Q: How does a nanobody grip a surface where acidic side chains lie beside hydrophobic patches and exposed backbone? That is the problem at this site on a putative restriction endonuclease domain-containing protein from Pseudomonadota.

The target sequence is: MQIAEYTQVSEEEYLALEARSPVRHEYVCGEVYAMTGASLRHNVIALNIAALLRAHLRGTPCRAFVSDAKLRIAKAGAYYYPDVMVTCDPRHLTVGSDDQVVEAPRVVIEVLSTSTEAVDRREKLIAYRGIPSLQEYVLVAQDEARIEIHRRHGDIGWEIVTLVPGDPVELGSLEFASDFSAIYEETGLVMGGVAG

The starting nanobody is: EVQLVESGGGLVQPGGSLRLSCAASGFTSFEYYYIGWVRRAPGKGEELVAYIFTYTGSTWYADSVKGRFTISADISKNTAYLQMNSLRVEDTAVYYCARTLGPRGSRGGFGYWGQGTLVTVSS

A model of the two together, with the target as the first chain:
Amino acid sequence: MQIAEYTQVSEEEYLALEARSPVRHEYVCGEVYAMTGASLRHNVIALNIAALLRAHLRGTPCRAFVSDAKLRIAKAGAYYYPDVMVTCDPRHLTVGSDDQVVEAPRVVIEVLSTSTEAVDRREKLIAYRGIPSLQEYVLVAQDEARIEIHRRHGDIGWEIVTLVPGDPVELGSLEFASDFSAIYEETGLVMGGVAG
Amino acid sequence: EVQLVESGGGLVQPGGSLRLSCAASGFTSFEYYYIGWVRRAPGKGEELVAYIFTYTGSTWYADSVKGRFTISADISKNTAYLQMNSLRVEDTAVYYCARTLGPRGSRGGFGYWGQGTLVTVSS
């Protein structure tokens, strides 16, 4: 592999880029990656999840963020934009006008685009599992009705649970439960997908 | 719709120079993507020649062209350029402008391609 002829981007340069750019970029150890837009189906799934979590978390010390909130993983030297994040850290309870970064998510949720991105997601999986606060990492397929939940199991590892239609969707770290169909509502992927 | 239009190809003798242009349209944020050049020689596959991320000025060159080719961009014109010096017969190819999302064409490869411009190097 040859990397010799380009200048790595500093964290400061990356943040300056993101402040000005109409296109979002992920950042990993000096390398910047442009993001493309998501499908309408991707958007609907993320919206369903965010709405369900918002309703559930109302009046609690936990808060959900969507889309444009940055996730910083200092240990991994990385910045990402997960589709949905939930934090229960007091530092994020008072959302200031200049606050754009989450560092202590309890739950991170990604709506998957295609199976061809699996290689890049392996790196994200490793980076996310290094976040001390993270209890659950959720992968939601958009091409089929399937949800994977990676749950922290103490200090010894992570459990992976695969859910299909008919299974309840539970995020124990948030005392959250939902019907599977609610997450895929109006996508055409589960029972009655008659919307739209 | 994103379009890339190449120009500047032609016939040149070994040791000569050419400057290729890639005019981009259909996106207003030219500087926030990687723009590169890919070439296809007769009977051969694709070779990534060079790319630039104009916001940072970061560039990359294939070993086969390093020191001879220079990529640049004019953000105000949404145009990338490939200055090709000390041309060799083996540089003969159709040159395509392409947009990529990450360094070295990672994360989706070359998403948009122009029609190509022919460069012929012969005595």
């Amino acid at each position: 592999m040859q990397i010799a002829e380009y200048t790595q981007v500093s964290e400061e340069e990356y943040l300056a880029l993101e402040a000005r750019s109409p296109v979002r970029h992920e950042y990993v150890c000096g390398e910047v990656y442009a993001m493309t837009g998501a499908s309408l189906r991707h958007n609907v799934i993320a919206l369903n999840i965010a709405a369900l979590l918002r309703a559930h978390l109302r009046g609690t010390p936990c808060r959900a963020f969507v889309s444009d909130a940055k996730l910083r993983i200092a240990k991994a030297g990385a910045y990402y934009y997960p589709d949905v994040m939930v934090t229960c850290d007091p530092r994020h309870l008072t959302v200031g006008s200049d606050d754009q970064v989450v560092e202590a998510p309890r739950v991170v949720i990604e709506v998957l685009s295609t199976s061809t991105e699996a290689v890049d997601r392996r790196e994200k999986l490793i980076a996310y599992r290094g976040i001390p606060s993270l209890q659950e990492y959720v992968l939601v397929a958009q091409d089929e009705a399937r949800i994977e939940i990676h749950r922290r199991h103490g200090d010894i590892g992570w459990e992976i649970v695969t859910l299909v239609p008919g299974d309840p969707v539970e995020l124990g770290s948030l005392e959250f439960a939902s019907d599977f169909s609610a997450i895929y509502e109006e996508t055409g992927l589960v029972m009655g997908g008659v919307a739209g | 719709e994103v379009q890339l239009v190449e120009s500047g190809g032609g016939l040149v003798q070994p040791g000569g120079s050419l400057r290729l242009s890639c005019a981009a349209s259909g996106f207003t944020s030219f500087e926030y993507y990687y723009i590169g050049w890919v070439r296809r020689a007769p009977g051969k596959g694709e070779e990534l020649v060079a790319y630039i991320f104009t916001y940072t000025g970061s560039t990359w060159y294939a070993d086969s062209v390093k020191g001879r080719f220079t990529i640049s961009a004019d953000i105000s014109k949404n145009t990338a350029y490939l200055q090709m010096n000390s041309l060799r017969v083996e540089d003969t190819a159709v040159y395509y402008c392409a947009r990529t999302l990450g360094p070295r064409g990672s994360r989706g490869g070359f998403g948009y391609w122009g029609q190509g411009t022919l460069v012929t190097v012969s005595s």

A: Charged and polar groups give up water when buried, so they need new partners, while hydrophobic patches need a matching shape. Every structure and outcome here is computed from models of the two proteins together, and none is measured. Residues are numbered sequentially along each chain, not by an antibody scheme.

Q: The first step combines S58L in CDR2 with G102V in CDR3. What happens?

A: It comes out far behind the start in the prediction. The binder's Ser58 rests against target Tyr6 and hydrogen-bonds to the backbone of target Thr7, while Gly102 grazes the target's Val32 and Tyr33. The variant has no reliable pose. A lost hydrogen bond or a crowded loop could be responsible, but the pair cannot be separated here.

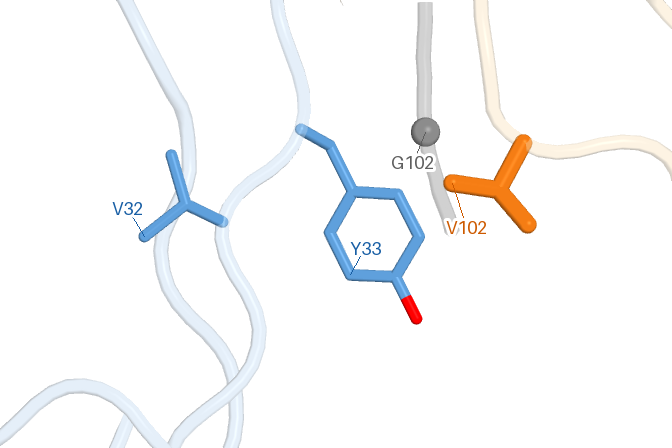
G102V is overlaid on the earlier pose near target Val32 and Tyr33, with the old side chain gray, the new one orange and target residues blue. The close-ups each come from a single predicted structure, whose polar contacts are dashed; the text goes by what most predictions agree on, which may be fewer bonds.

Q: What about R107S, in CDR3?

A: The modelled interaction gets much weaker. The binder's Arg107 forms salt bridges with target Glu26 and Asp120 and lies against target Tyr33. Serine has neither that reach nor that charge, which may be why the model cannot place the variant with confidence.

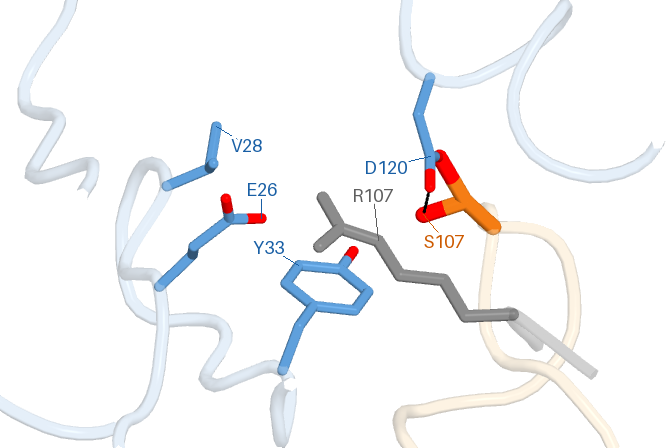
R107S is shown with target Glu26, Val28, Tyr33 and Asp120.

Q: And Y55D, in CDR2?

A: It is predicted to be very harmful. The binder's Tyr55 leans on target Leu17 and Arg20, and with aspartate no dependable arrangement emerges. An acid might seem to suit a nearby arginine, but it probably cannot replace the ring's broad packing surface.

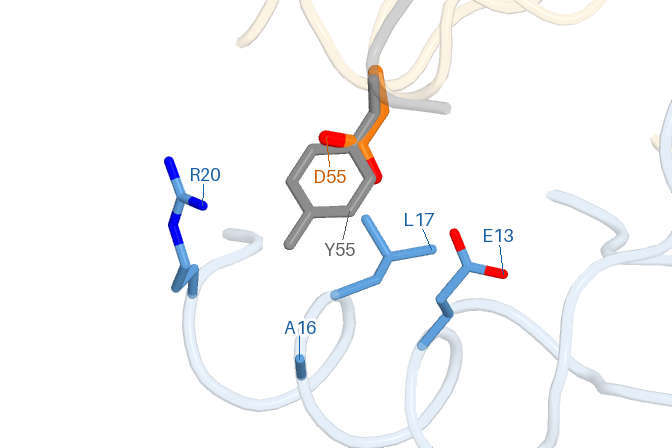
Y55D is overlaid on the earlier pose beside target Glu13, Ala16, Leu17 and Arg20.

Q: How do Y32H in CDR1 and P103F in CDR3 fare together?

A: By the model, this design is far less likely to bind. The binder's Tyr32 covers target Leu17, Ser21 and Pro22 and has a backbone hydrogen bond to target His25. Its Pro103 sits against target Glu31 and Tyr33. The variant's placement is uncertain, and neither mutation can be blamed alone.

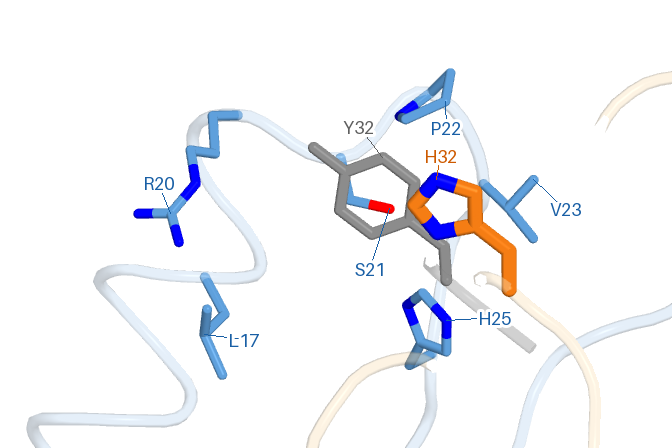
Y32H is shown among target Leu17, Arg20, Ser21, Pro22, Val23 and His25.

Q: What does P103I do by itself?

A: It is computed to be strongly unfavorable. Proline's fit against target Glu31 and Tyr33 gives way to an unresolved pose. Isoleucine is also hydrophobic, so proline's compact shape or its restraint on the loop probably matters.

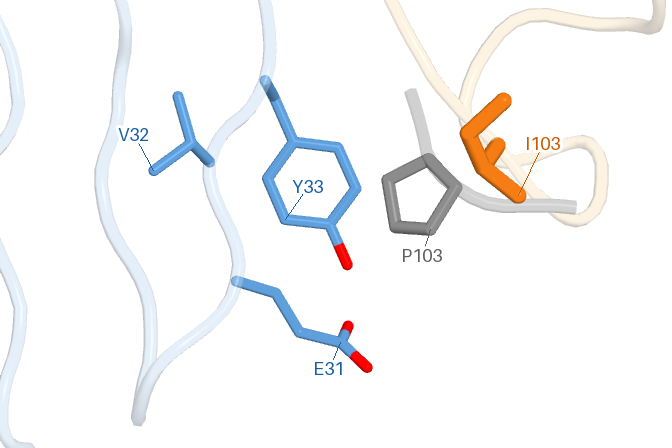
P103I is overlaid on the earlier pose by target Glu31, Val32 and Tyr33.

Q: What if R107D reverses a charge in CDR3?

A: The design comes out behind in the prediction, with no trustworthy pose. Aspartate cannot replace arginine's salt bridges to target Glu26 and Asp120 and may repel them. The contacts do not explain why it costs less than serine.

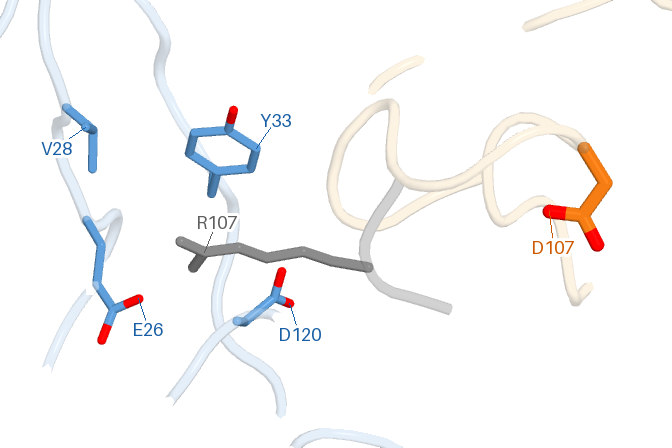
R107D is overlaid on the earlier pose near target Glu26, Val28, Tyr33 and Asp120.

Q: How about F53L, in CDR2?

A: The modelled interaction gets stronger, making this the best design so far. The binder's Phe53 presses on target Leu17 and Val32, whereas leucine only brushes Val32. The pose shifts: binder Tyr55 gains contact with target Ser21, and binder Tyr32 leaves target Leu17. The smaller side chain may let its neighbors settle more comfortably.

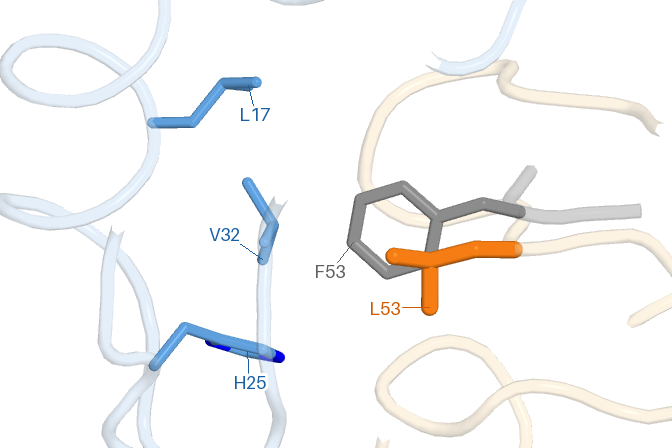
F53L is shown with target Leu17, His25 and Val32.

Q: With F53L carried forward, what do L101Y and R107W do in CDR3?

A: Together they are predicted to be harmful. The binder's Leu101 shares a backbone-to-backbone hydrogen bond with target Ala34 and nestles against that residue and target Thr36. Its Arg107 now also pairs with target Glu123. The aromatic replacements add bulk and remove a charge, and either could account for the uncertain pose.

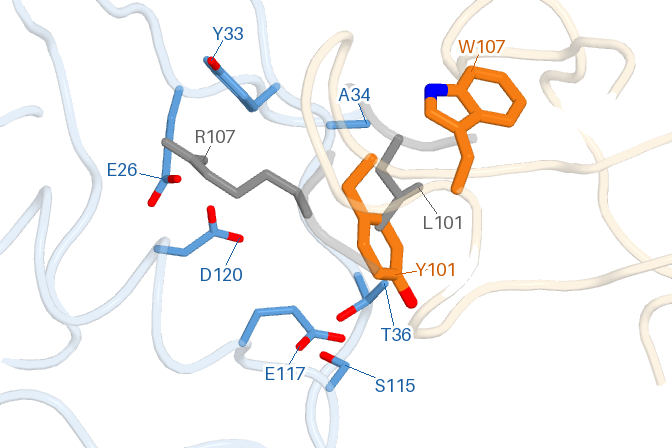
L101Y and R107W are shown with target residues including Glu26, Tyr33, Ala34, Thr36 and Asp120.

Q: And Y51M with T59L, both in CDR2?

A: This step comes out ahead in the prediction, and both mutations join the best design so far. Binder position 51 makes no lasting target contact before or after. Binder Thr59 skims target Tyr6 and Thr7, and leucine extends that light contact to target Ala4 and Glu5. The binder's Trp60 also gains packing against target Tyr6. A closer fit along this stretch may help, though neither mutation earns the credit alone.

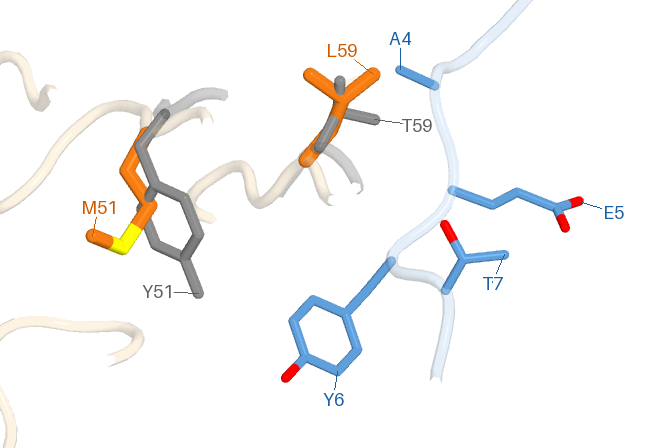
T59L and Y51M are shown with target Ala4, Glu5, Tyr6 and Thr7.

Q: What comes of S58L with L101M?

A: The modelled interaction becomes much weaker. Binder Met101 keeps leucine's contacts with target Ala34 and Thr36. Binder Ser58, here only lightly touching target Thr7 and Val9, becomes a leucine resting on target Tyr6, while binder Tyr55 loses a hydrogen bond to the backbone of target Leu17. That suggests a disturbed CDR2, although S58L is not isolated.

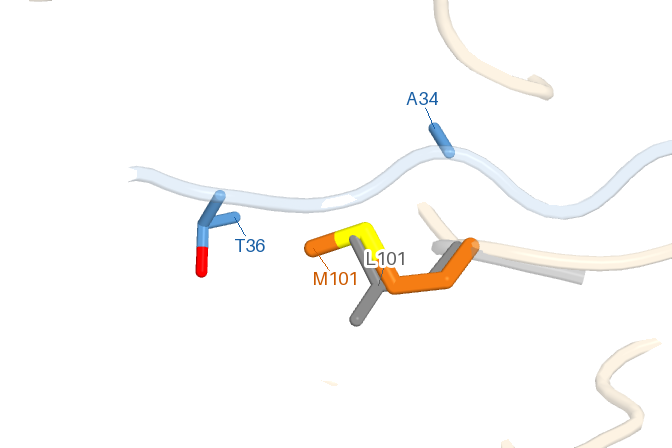
L101M is shown beside target Ala34 and Thr36.

Q: What about Y33N in CDR1, together with P103R?

A: The pair is computed to be highly unfavorable. The binder's Tyr33 lies against target Val23 and Ala34, and its Pro103 against target Glu31 and Tyr33. Polar replacements plausibly spoil this packing, and no credible pose shows the new arginine reaching that glutamate.

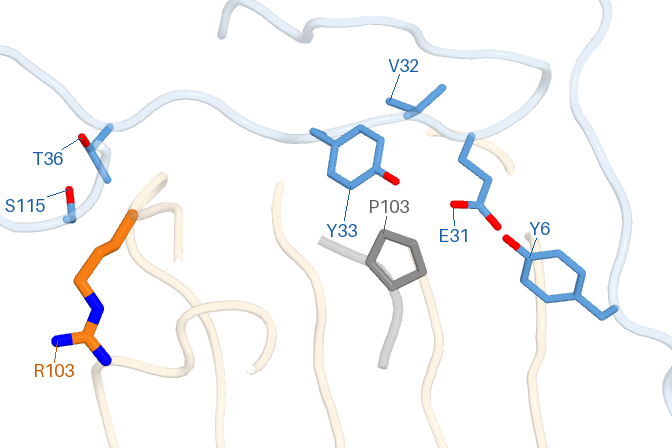
P103R is overlaid on the earlier pose, with target residues including Glu31, Val32 and Tyr33.

Q: And Y33E with R107S?

A: That falls far behind in the prediction, without a settled pose. It removes both the ring facing target Val23 and Ala34 and the charge pairing with target Glu26 and Glu123. R107S alone is costly in the starting design, so the share due to Y33E is unknown.

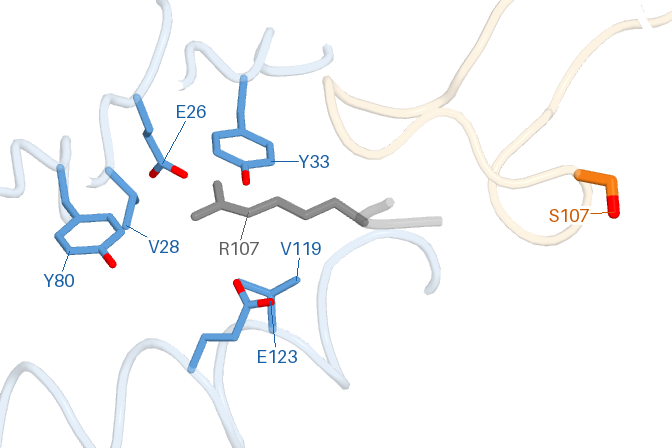
R107S is overlaid on the earlier pose, with target residues including Glu26, Tyr33, Val119 and Glu123.

Q: What does G108P do in CDR3?

A: The model makes binding much less likely. The binder's Gly108 has no consistent target contact, yet the proline variant cannot be placed reliably. Proline restricts the backbone, so it may distort the loop beside binder Arg107.

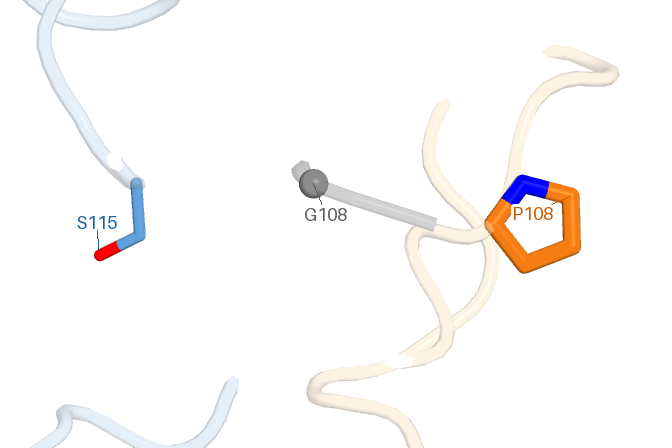
G108P is overlaid on the earlier pose near target Ser115.

Q: How does R107I fare?

A: It weakens the modelled interaction. Here the binder's arginine bridges to target Glu26 and Glu123 and lies along target Tyr33 and Val119, while isoleucine holds no steady contact. Binder Arg104 gains a hydrogen bond to target Tyr33, apparently too little to compensate.

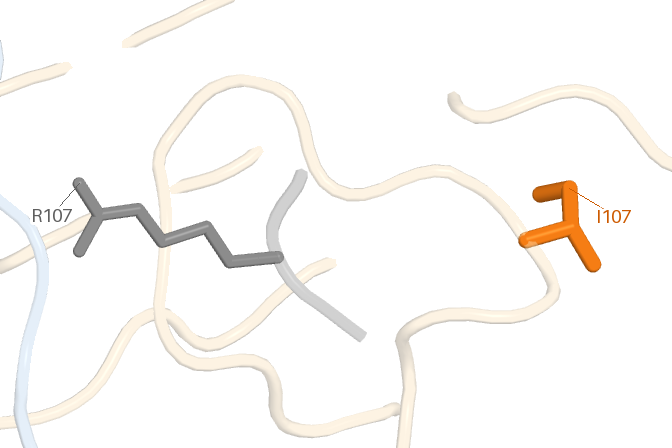
R107I is shown with the old binder overlaid on the new pose and no target residue close enough to draw.

Q: What about Y32V with R107V?

A: These are predicted to be very harmful together, and the pose becomes doubtful. The binder's Tyr32 spans target Ser21, Pro22, Val23 and His25, and its Arg107 reaches the target's acids. Short, uncharged valine seems poorly suited to either job, though the effects are not separated.

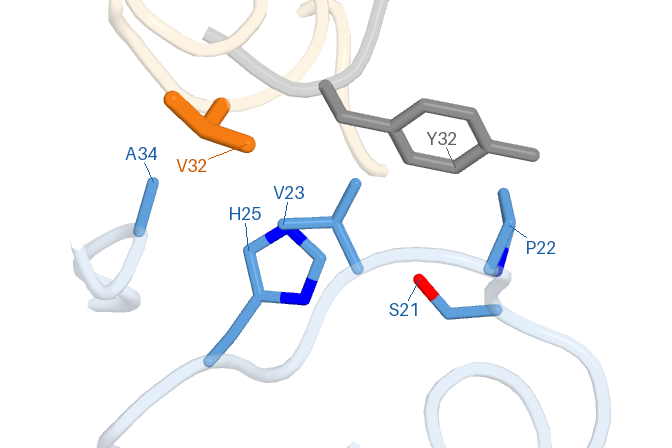
Y32V is shown with target Ser21, Pro22, Val23, His25 and Ala34.

Q: And G108D?

A: It is computed to be favorable and enters the best design so far. Where the binder's glycine has no steady partner, aspartate just reaches target Thr116. So light a contact does not explain the gain. An effect on loop shape is possible, and would also fit the proline result.

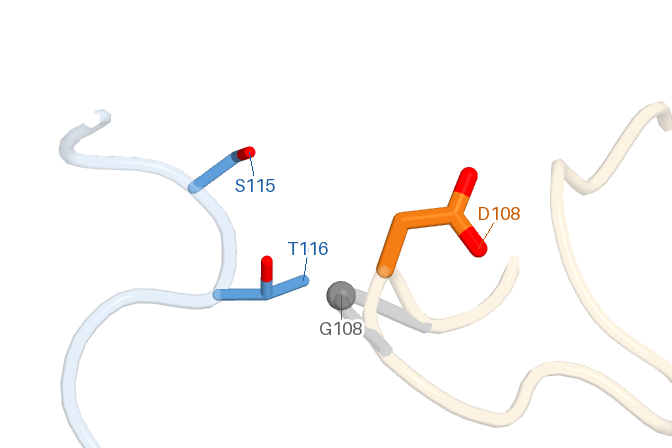
G108D is shown near target Ser115 and Thr116.

Q: What happens with R107H?

A: It comes out behind in the prediction. Histidine keeps the packing against target Tyr33 and hydrogen-bonds to target Glu123, but arginine's salt bridges to target Glu26, Asp120 and Glu123 are gone. A shorter, mostly neutral side chain seems only a partial substitute.

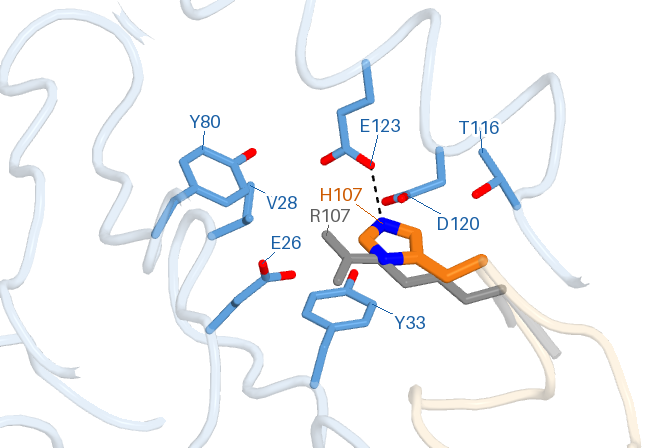
R107H is shown with target residues including Glu26, Tyr33, Asp120 and Glu123.

Q: And L101V?

A: Binding becomes far less likely, by the model. Leucine's backbone bond to target Ala34 and its packing on target Ala34 and Thr36 give way to an uncertain pose. Valine is shorter and branches nearer the backbone, which may spoil that fit.

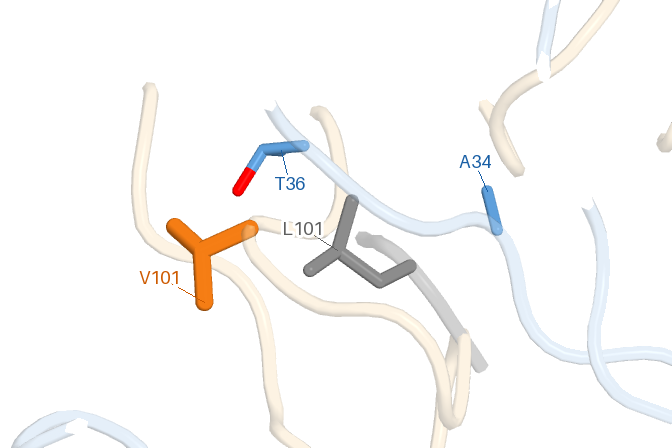
L101V is overlaid on the earlier pose beside target Ala34 and Thr36.

Q: Which design is best overall?

A: The one carrying Y51M, F53L, T59L and G108D. It comes out far ahead of the start in the prediction, with moderate confidence in its modelled interface.

Its sequence is: EVQLVESGGGLVQPGGSLRLSCAASGFTSFEYYYIGWVRRAPGKGEELVAMILTYTGSLWYADSVKGRFTISADISKNTAYLQMNSLRVEDTAVYYCARTLGPRGSRDGFGYWGQGTLVTVSS

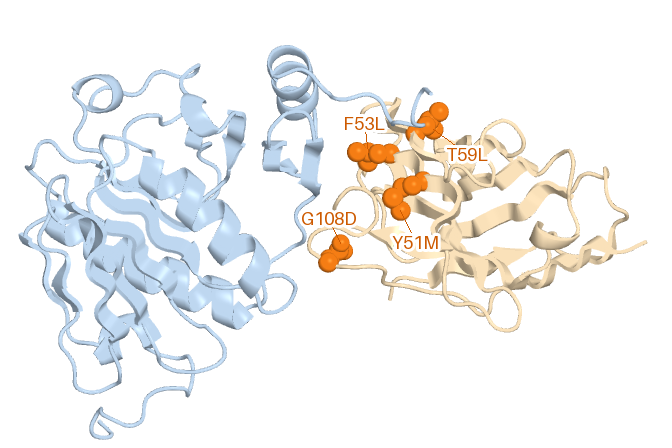
The final complex shows the target in pale blue and the binder in pale orange, with side chains changed from the start as orange spheres.

Q: So what does this target want from a binder?

A: The predictions favor a long, positive side chain at binder position 107, where arginine meets target Glu26, Asp120 and Glu123. Every replacement tried falls behind. They also favor binder Leu101 against target Ala34 and Thr36, and binder Pro103 against target Glu31 and Tyr33.

Tyrosines supply much of the other modelled packing: binder Tyr32 on the target's Ser21 to Val23 stretch and His25, binder Tyr33 on target Ala34, and binder Tyr55 on target Leu17, with hydrogen bonding to target Glu18. The binder's Tyr34, Ser58, Leu59 and Leu101 hydrogen-bond to the backbone of target Val32, Thr7, Tyr6 and Ala34, respectively.

The predicted gains lie around that core, with leucine at binder position 53, aspartate at 108, and Met51 together with Leu59. The predictions argue against removing the charge at 107, replacing Tyr55 with an acid, shortening Leu101, exchanging Pro103 or putting proline at 108. They also discourage changing binder Tyr32, Tyr33 or Ser58, though that evidence comes only from paired mutations.